# A minibinder against the strand edge and aromatic loops of an X8 domain

A phenylalanine projecting from a loop was the landmark of the binding site on the target, an X8 domain-containing protein from Pentapetalae. Beside it lay a hydrophobic strand and loops bearing prolines and tyrosines. Every structure and every verdict on binding below came from computation, and none was measured.

Target sequence: MMTKSIGSMLIFLFLYLNAGGHLKFANGTATWCVAKFSASEIELNANIEYACKMLGDCKIIEAGGSCFYPNTPLNHASVVMNQYYAKNGRNDWDCYFSGSALIVITDPSYGNCKYA

Starting binder, 63 residues: MKEEKRKKLEKVVDEFVEKHPDLKEEVEELVEKGEPGYVEADDGSAIQLMPDEDGDLKALLVR

Modelled complex:
Amino acid sequence: MMTKSIGSMLIFLFLYLNAGGHLKFANGTATWCVAKFSASEIELNANIEYACKMLGDCKIIEAGGSCFYPNTPLNHASVVMNQYYAKNGRNDWDCYFSGSALIVITDPSYGNCKYA
Amino acid sequence: MKEEKRKKLEKVVDEFVEKHPDLKEEVEELVEKGEPGYVEADDGSAIQLMPDEDGDLKALLVR
């Protein structure tokens, strides 16, 4: 029976599409890009300069910003490096920063400072 | 240190140490002393301990 054969193919196609679609939704483990705690101040400041230029602003780490404190190059670099990483799609190369960064799977947010 | 921050820190440390029991003493010593640090396991995974806004430790699992 041609109609019964056609119905079977539609059922397989439906299952295939649902399985494929289910496997492709973006519910993977969240990642962030943070500075290595051992990165030099020179590296951190260079990373801040680069990330802020590419982002177009860095108000979040400026005075009055939610991530200004602690007022250290380490904190400021980590926040904006992650903001850059997140903006560009969280690809591994977006967290390179000349080897001064780490991809972490623990949310680095604190207090009122929410990492992108 | 707030209990909420302590629980978060302990959860991350315990998760790492459970997978890498040979590193337990090293990681827990850093936590006890409140010292920043980076501890890498043989499989390439790591834990970074760093100060938060109050100078208290936070722990981050490294991919």
């Amino acid at each position: 029976m041609m109609t019964k054969s056609i119905g079977s193919m539609l059922i397989f196609l439906f299952l295939y599409l649902n399985a494929g679609g289910h496997l492709k939704f973006a519910n993977g483990t969240a990642t962030w890009c943070v500075a290595k705690f051992s990165a030099s101040e020179i590296e951190l400041n260079a990373n801040i300069e680069y990330a802020c230029k590419m982002l177009g602003d860095c108000k979040i780490i400026e005075a009055g910003g939610s991530c200004f404190y602690p007022n250290t190059p380490l904190n400021h670099a980590s926040v904006v490096m992650n903001q850059y990483y997140a903006k560009n799609g969280r690809n591994d190369w977006d967290c390179y920063f000349s080897g001064s960064a780490l991809i972490v799977i623990t949310d680095p947010s604190y207090g009122n400072c929410k990492y992108a | 240190m707030k209990e909420e921050k302590r629980k978060k820190l302990e959860k991350v440390v315990d998760e790492f140490v459970e997978k890498h029991p040979d590193l337990k003493e090293e990681v827990e010593e850093l936590v006890e002393k409140g010292e920043p640090g980076y501890v890498e396991a043989d499989d390439g995974s790591a834990i970074q301990l760093m100060p938060d806004e109050d100078g208290d430790l936070k722990a981050l699992l490294v991919r």

In the starting model, the binder's third strand paired with the target, with backbone hydrogen bonds from binder Leu61 and Arg63 to target Ile105 and Ile103, respectively. Binder Pro36, Tyr38 and Gln48 gathered around the landmark, target Phe37. Each candidate was made from the best design at that point, called the reference, and compared with it. Its swaps were carried forward only if it became the new reference.

## The paired strand and the neighbouring loop

The first candidate was G37K/V62F. Binder Gly37 had grazed target Phe37, and Val62, in the third strand, had rested against target Leu102. The predicted binding outlook was strongly negative. No reliable bound arrangement emerged. Crowding by either larger side chain was plausible, but the swaps could not be judged separately.

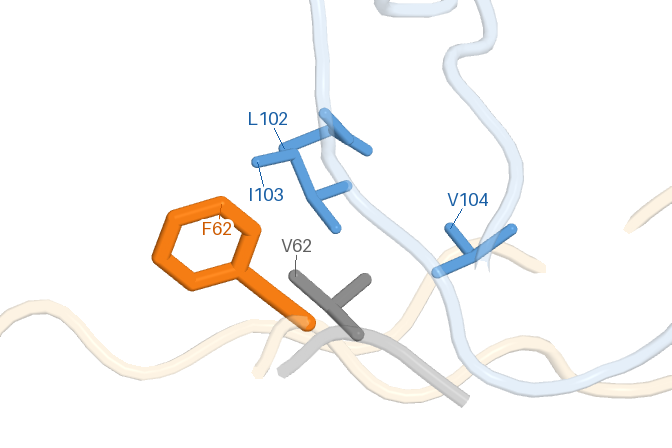
V62F is shown with the old side chain in gray, the new one in orange, and target Leu102, Ile103 and Val104 in blue. The close-ups each come from a single predicted structure, whose polar contacts are dashed; the description keeps to bonds found in a majority of the models.

P51H/E53D changed binder Pro51, a second-strand residue without a lasting target contact, and Glu53, a loop residue lying against target Pro70 and Tyr110. With these swaps on the binder, predicted binding went up, and the candidate became the reference. His51 only brushed target Pro70, while Asp53 met target Tyr69 and Tyr110. Binder Asp52 and Lys58 also settled against Tyr110, suggesting a better fit around that ring, although neither swap could be credited alone.

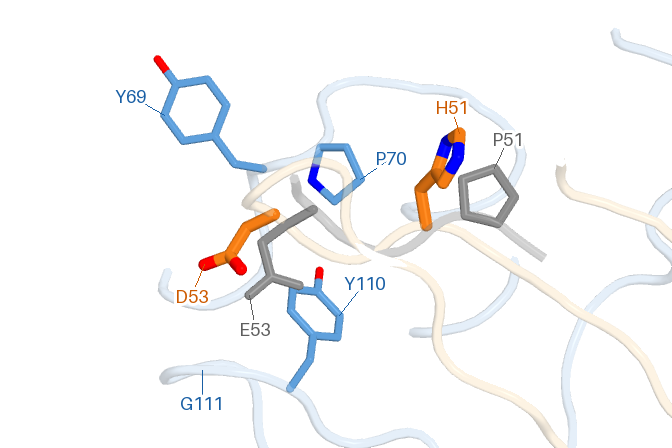
E53D and P51H are shown with target Tyr69, Pro70, Tyr110 and Gly111.

V12L/V62W enlarged binder Val12, in the first helix and just within reach of target Thr106, and Val62, the partner of target Leu102. Predicted affinity afterwards stood far below that of the reference. The binder could not be placed with confidence. This second setback involving an aromatic residue at position 62 suggested limited room there, though both included another swap.

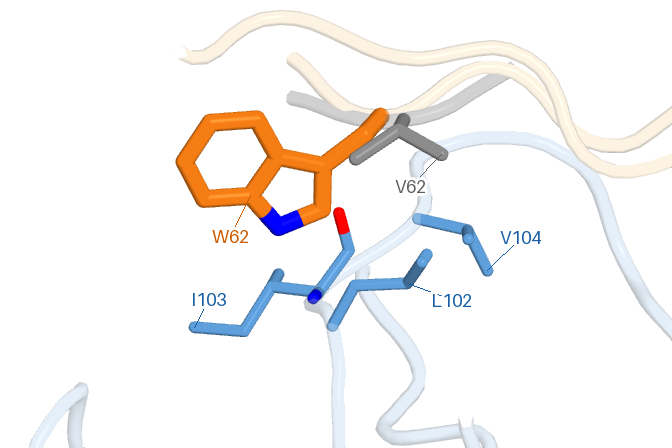
V62W is shown beside target Leu102, Ile103 and Val104.

## Around target Phe37

Q48R/L60Y replaced two central binder residues. Gln48 had hydrogen-bonded to the backbone of target Ala35 and Phe37 and touched Lys36, Phe37 and Leu102. Leu60 had nestled among target Val34, Val104, Thr106 and Pro108. The sequence containing both swaps was predicted to bind more loosely. The binder took a different pose, with Arg48 against target Pro70 and Tyr110 and hydrogen-bonded to Asn75, and Tyr60 on target Phe37. One or both original residues probably helped fix the earlier orientation.

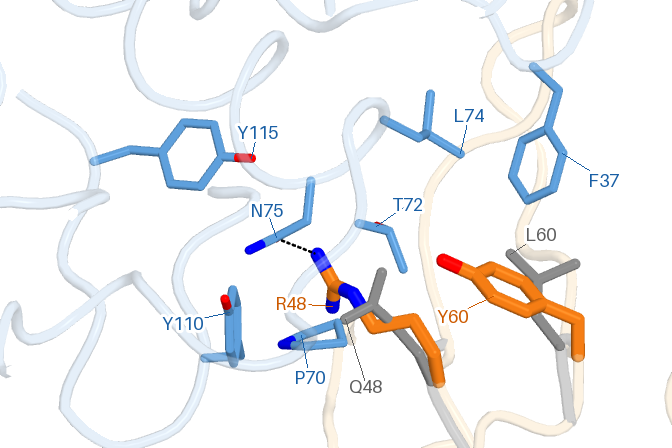
Q48R and L60Y are shown with target Phe37, Pro70, Asn75 and Tyr110, the old binder laid onto the new pose.

P36F exchanged the binder loop proline that had leaned on target Phe37. Incorporating it was predicted to reduce affinity sharply. Phe36 still met that ring, but binder Gln48 lost target Lys36, and binder Lys58 lost target Tyr110. Proline restricts the backbone and sits well on aromatic faces, so it may have supplied a loop shape that phenylalanine could not.

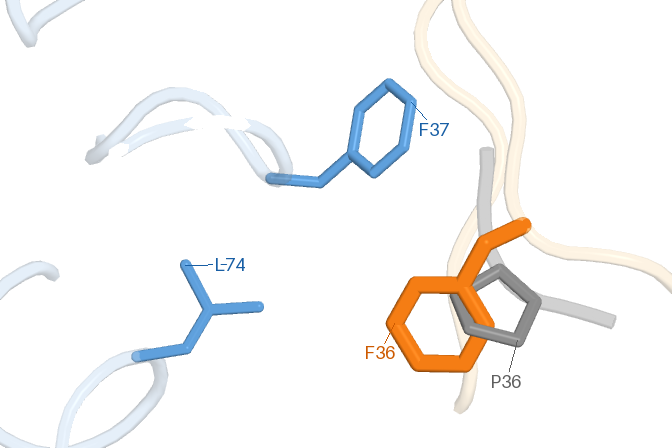
P36F is shown with target Phe37 and Leu74.

G37M/D53I altered binder Gly37, at the fringe of target Phe37, and Asp53, which had touched target Tyr69 and Tyr110. When these swaps were made, modelled binding went down steeply. Met37 gained no firm contact, and Ile53 traded target Tyr110 for Pro70. Binder Asp52 and Lys58 also left Tyr110, and Gln48 left target Lys36. Release of the tyrosine may have contributed, as may the loss of glycine's backbone freedom.

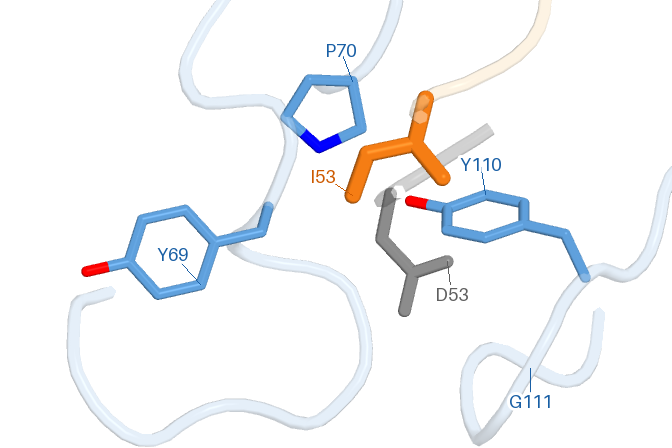
D53I is shown with target Tyr69, Pro70, Tyr110 and Gly111.

## The binder hairpin beside target Tyr110

D52L/L61I replaced binder Asp52, which had rested on target Tyr110, and Leu61, which had lain against target Ile105 while its backbone bonded to Ile105 and Thr106. The computed outlook for binding was negative. Ile61 preserved those interactions, but Leu52 made only glancing contacts. Binder Asp53 lost target Tyr69, and Lys58 lost both target Tyr110 and its hydrogen bond to the target's Pro108 backbone. The disturbance thus appeared to centre on the hairpin turn.

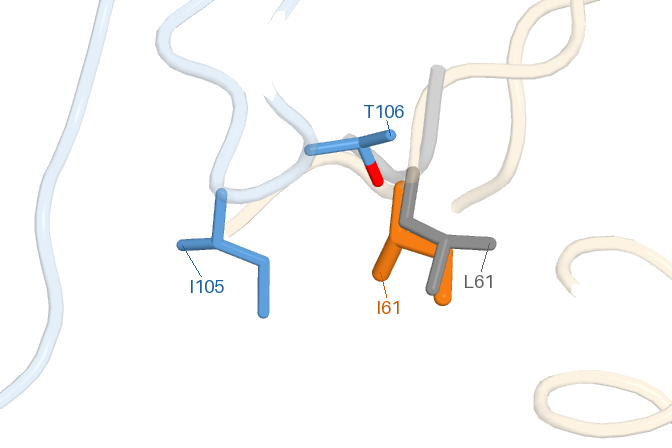
L61I is shown beside target Ile105 and Thr106.

D52M changed only binder Asp52, the neighbour of target Tyr110. With methionine there, predicted binding was down against the reference. Met52 merely skimmed target Pro70 and Tyr110, and binder Lys58 lost Tyr110, although Asp53 gained target Pro70. Together with the leucine candidate, this suggested that a short polar residue supported the turn better than a larger hydrophobic one.

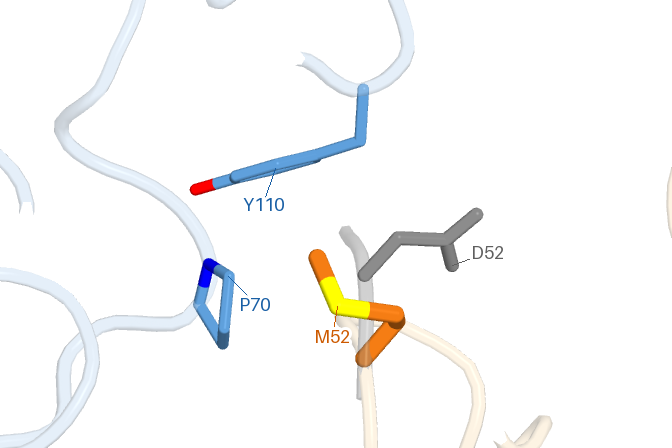
D52M is shown with target Pro70 and Tyr110.

G37R/A59Y put large side chains in place of binder Gly37 and Ala59, which had scarcely reached target Phe37 and Thr106, respectively. Computed affinity after the swaps stood far below the reference. Neither new residue made more than a marginal contact. Binder Lys58 moved its hydrogen bond from the backbone of target Pro108 to that of Asp107 and left Tyr110. The added bulk apparently disturbed the fit without extending it.

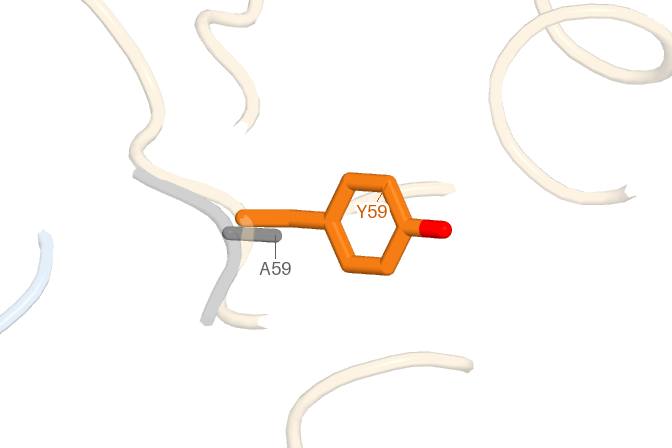
A59Y is shown with no target residue near enough to be drawn.

D53I/K58F removed two binder charges. Asp53 had touched target Tyr69 and Tyr110, while Lys58 had bonded to the target's Pro108 backbone and lain against Tyr110. The sequence carrying this pair was expected to bind far more loosely. Ile53 touched only target Pro70, and Phe58 found no stable partner. Binder Asp52 lost target Tyr110, and Arg63 lost target Ile105. Both Ile53 candidates had now withdrawn from Tyr110, suggesting that aspartate helped seat the loop.

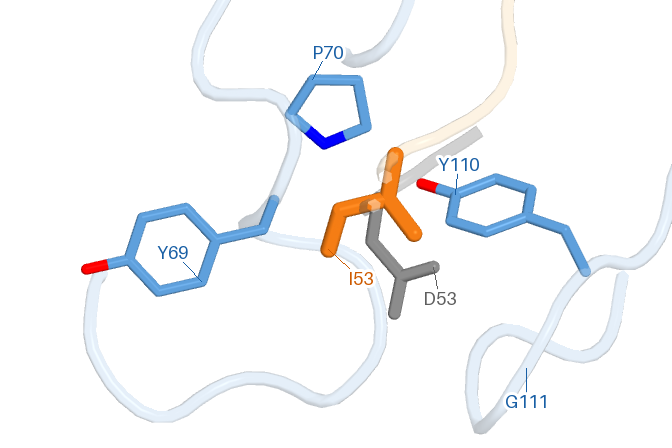
D53I is shown among target Tyr69, Pro70, Tyr110 and Gly111.

## The strand edge and its flanks

A59R/R63F changed binder Ala59, in faint contact with target Thr106, and the terminal Arg63. That arginine had formed a salt bridge with target Asp92, paired its backbone with Ile103 and rested on Ile103 and Ile105. Incorporating the swaps greatly reduced predicted affinity. No trustworthy complex was obtained. Phenylalanine could not replace the salt bridge, which was a likely cost, though Arg59 may also have interfered.

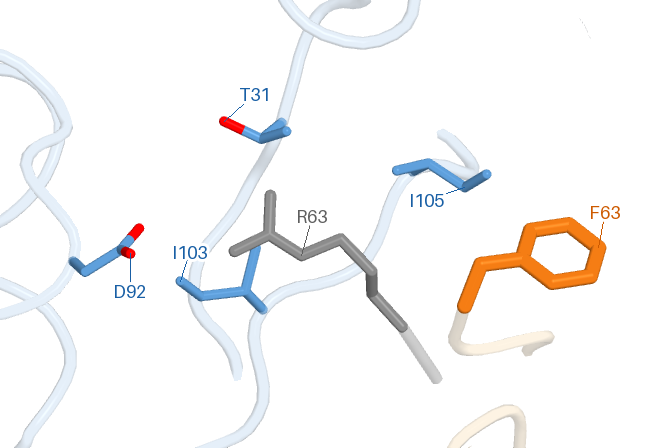
R63F is shown with target Thr31, Asp92, Ile103 and Ile105.

P36M/K58W involved opposite flanks, where binder Pro36 had met target Phe37 and binder Lys58 had engaged target Pro108 and Tyr110. Once both swaps were made, predicted binding went down. Met36 stayed on Phe37, joined by binder Met50. Trp58 lay against Pro108 without the hydrogen bond, and neither it nor binder Asp52 held Tyr110. Loss of proline's rigidity or of the tyrosine contacts could have explained the decline.

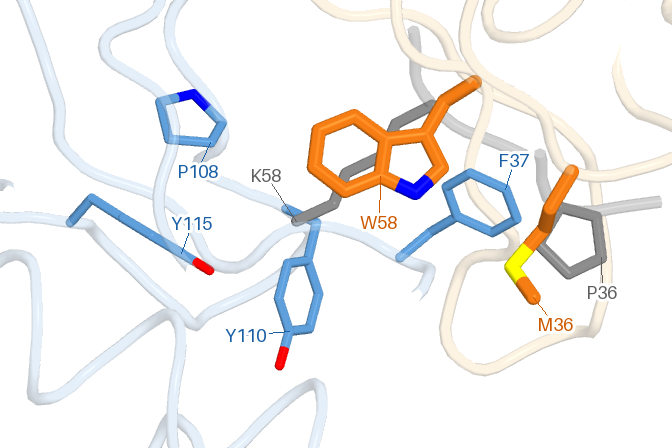
K58W and P36M are shown with target Phe37, Pro108, Tyr110 and Tyr115.

E10M/L61Q altered binder Glu10, a helix residue with no persistent target contact, and Leu61, the partner of target Ile105 and Thr106. The predicted binding outlook was positive, and this candidate became the reference. Met10 remained off the interface, and Gln61 reproduced leucine's backbone bonds and its contact with Ile105. The contacts did not explain the gain or show which swap produced it.

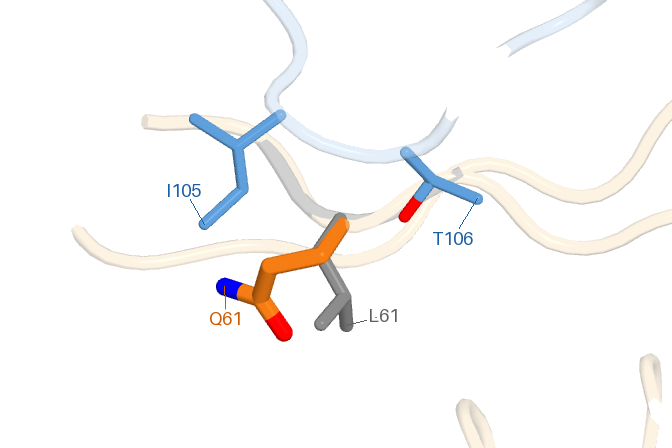
L61Q is shown beside target Ile105 and Thr106.

P36I placed a branched residue where binder Pro36 had rested on target Phe37. Modelled affinity afterwards stood far below that of the reference. The binder had no dependable placement on the target. Phenylalanine, methionine and isoleucine had all accompanied declines, so proline's geometry probably mattered more than hydrophobicity here.

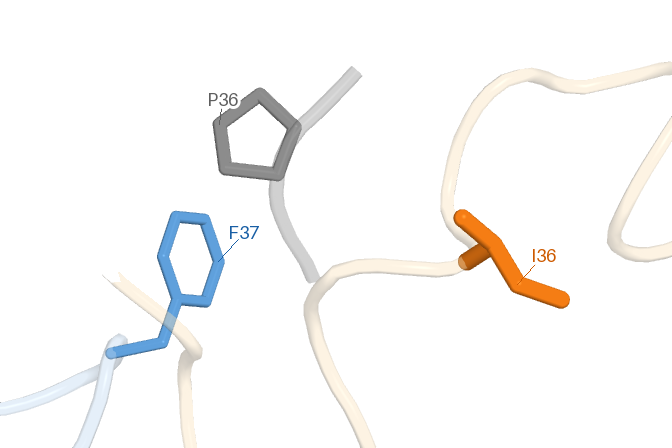
P36I is shown with target Phe37, the variant laid onto the earlier design's pose.

Q61W replaced binder Gln61, which had touched target Ile105 and bonded through its backbone to Ile105 and Thr106. The sequence containing tryptophan was predicted to bind much more loosely. Trp61 retained all these interactions, so the contacts offered no explanation. Its bulk may have been a liability, and intact strand pairing was evidently not sufficient.

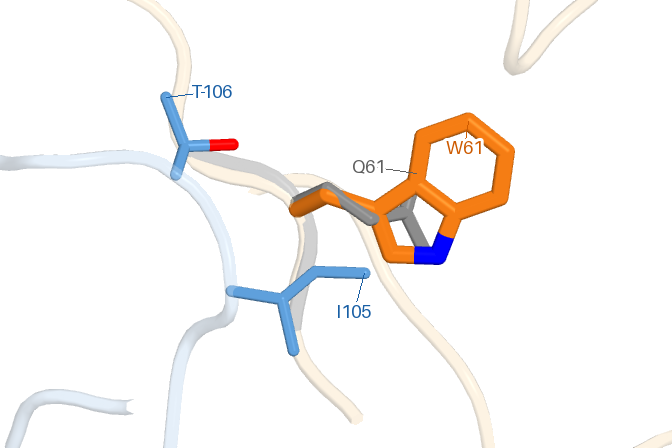
Q61W is shown with target Ile105 and Thr106.

## Both ends of the binder's third strand

D52E/K58A lengthened binder Asp52, which lay against target Tyr110, and shortened Lys58, whose steady contact in this reference was its hydrogen bond to target Pro108. Incorporating the pair reduced expected affinity. Glu52 still reached Tyr110, whereas Ala58 had no lasting contact. Losing the Pro108 interaction with nothing in exchange was a plausible cause, although the longer acid could have contributed.

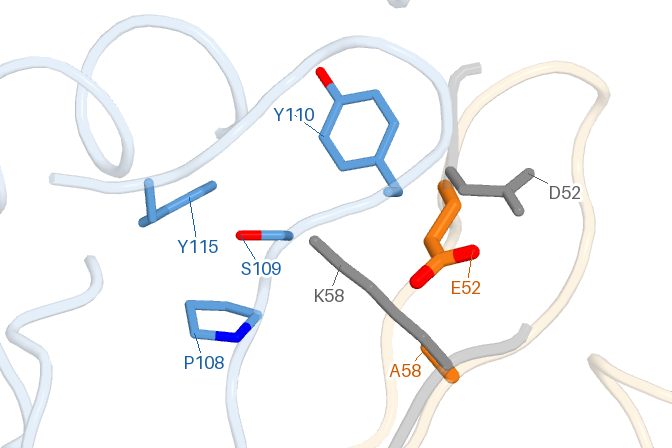
D52E and K58A are shown with target Pro108, Ser109, Tyr110 and Tyr115.

R63N changed only binder Arg63, which had engaged target Asp92, Ile103 and Ile105. When this swap was made, computed binding went down. Asn63 only grazed the isoleucines, and both the salt bridge and the backbone hydrogen bond disappeared. Arginine probably secured the strand's end by combining a positive tip with a long aliphatic stem.

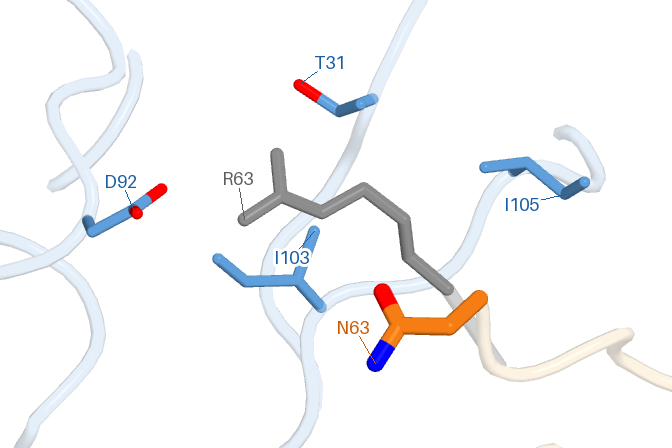
R63N is shown with target Thr31, Asp92, Ile103 and Ile105.

K58F, this time alone, replaced the binder lysine that had bonded to the backbone of target Pro108. With this swap on the binder, predicted binding was up, and the candidate became the reference. Phe58 lay against target Pro108 and Tyr110, and binder Tyr38 regained a contact with target Phe37 seen at the start. Packing between rings apparently outweighed the lost hydrogen bond. The same phenylalanine had found no partner alongside D53I, suggesting that it needed the loop seated by Asp53, although the two backgrounds also differed by E10M/L61Q.

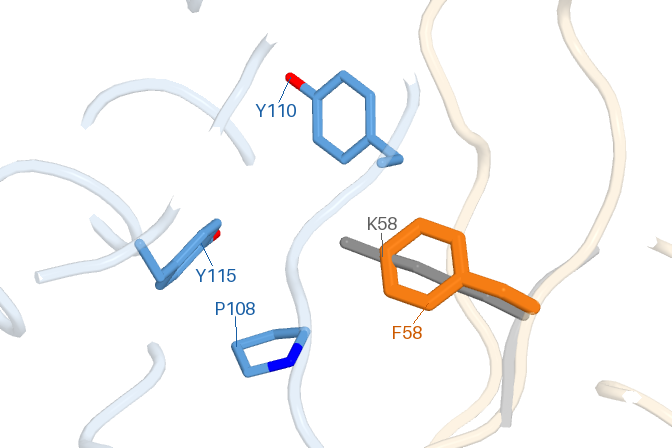
K58F is shown with target Pro108, Tyr110 and Tyr115.

## The interface as a whole

The best design carried E10M/P51H/E53D/K58F/L61Q. It was predicted to bind far better than the start, and its interface was modelled with confidence.

Final binder: MKEEKRKKLMKVVDEFVEKHPDLKEEVEELVEKGEPGYVEADDGSAIQLMHDDDGDLFALQVR

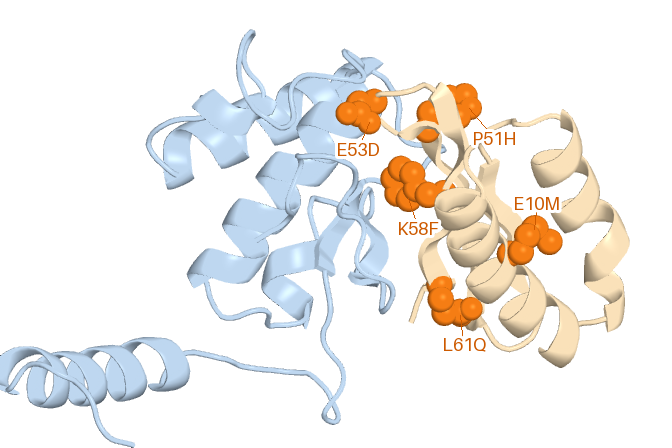
The whole final complex is shown with the target in pale blue, the binder in pale orange and the side chains that differ from the start as orange spheres.

The predictions favored a binder strand paired with the target from Ile103 to Thr106. That strand carried Leu60 among target Val34, Val104, Thr106 and Pro108, a compact Val62 on target Leu102, and a long, positive Arg63 reaching target Asp92. Binder position 61 bonded through its backbone and accepted leucine or glutamine. Around target Phe37, the favored binder kept a rigid Pro36, a minimal Gly37 and the hydrogen-bonding amide of Gln48. Binder Tyr38 on that ring and Met50 on target Leu74 added packing but were never varied. Around target Tyr110, the predictions favored short aspartates at binder positions 52 and 53, with phenylalanine at 58 spanning target Pro108 and Tyr110.

In single swaps, the predictions disfavored phenylalanine or isoleucine at binder position 36, methionine at 52, tryptophan at 61 and asparagine at 63. Paired swaps argued less directly against large residues at 37, isoleucine at 53, aromatics at 62 and the joint replacement of Gln48 and Leu60. Added hydrophobic bulk at the interface was favored only where it met the target's rings and left the neighbouring contacts in place.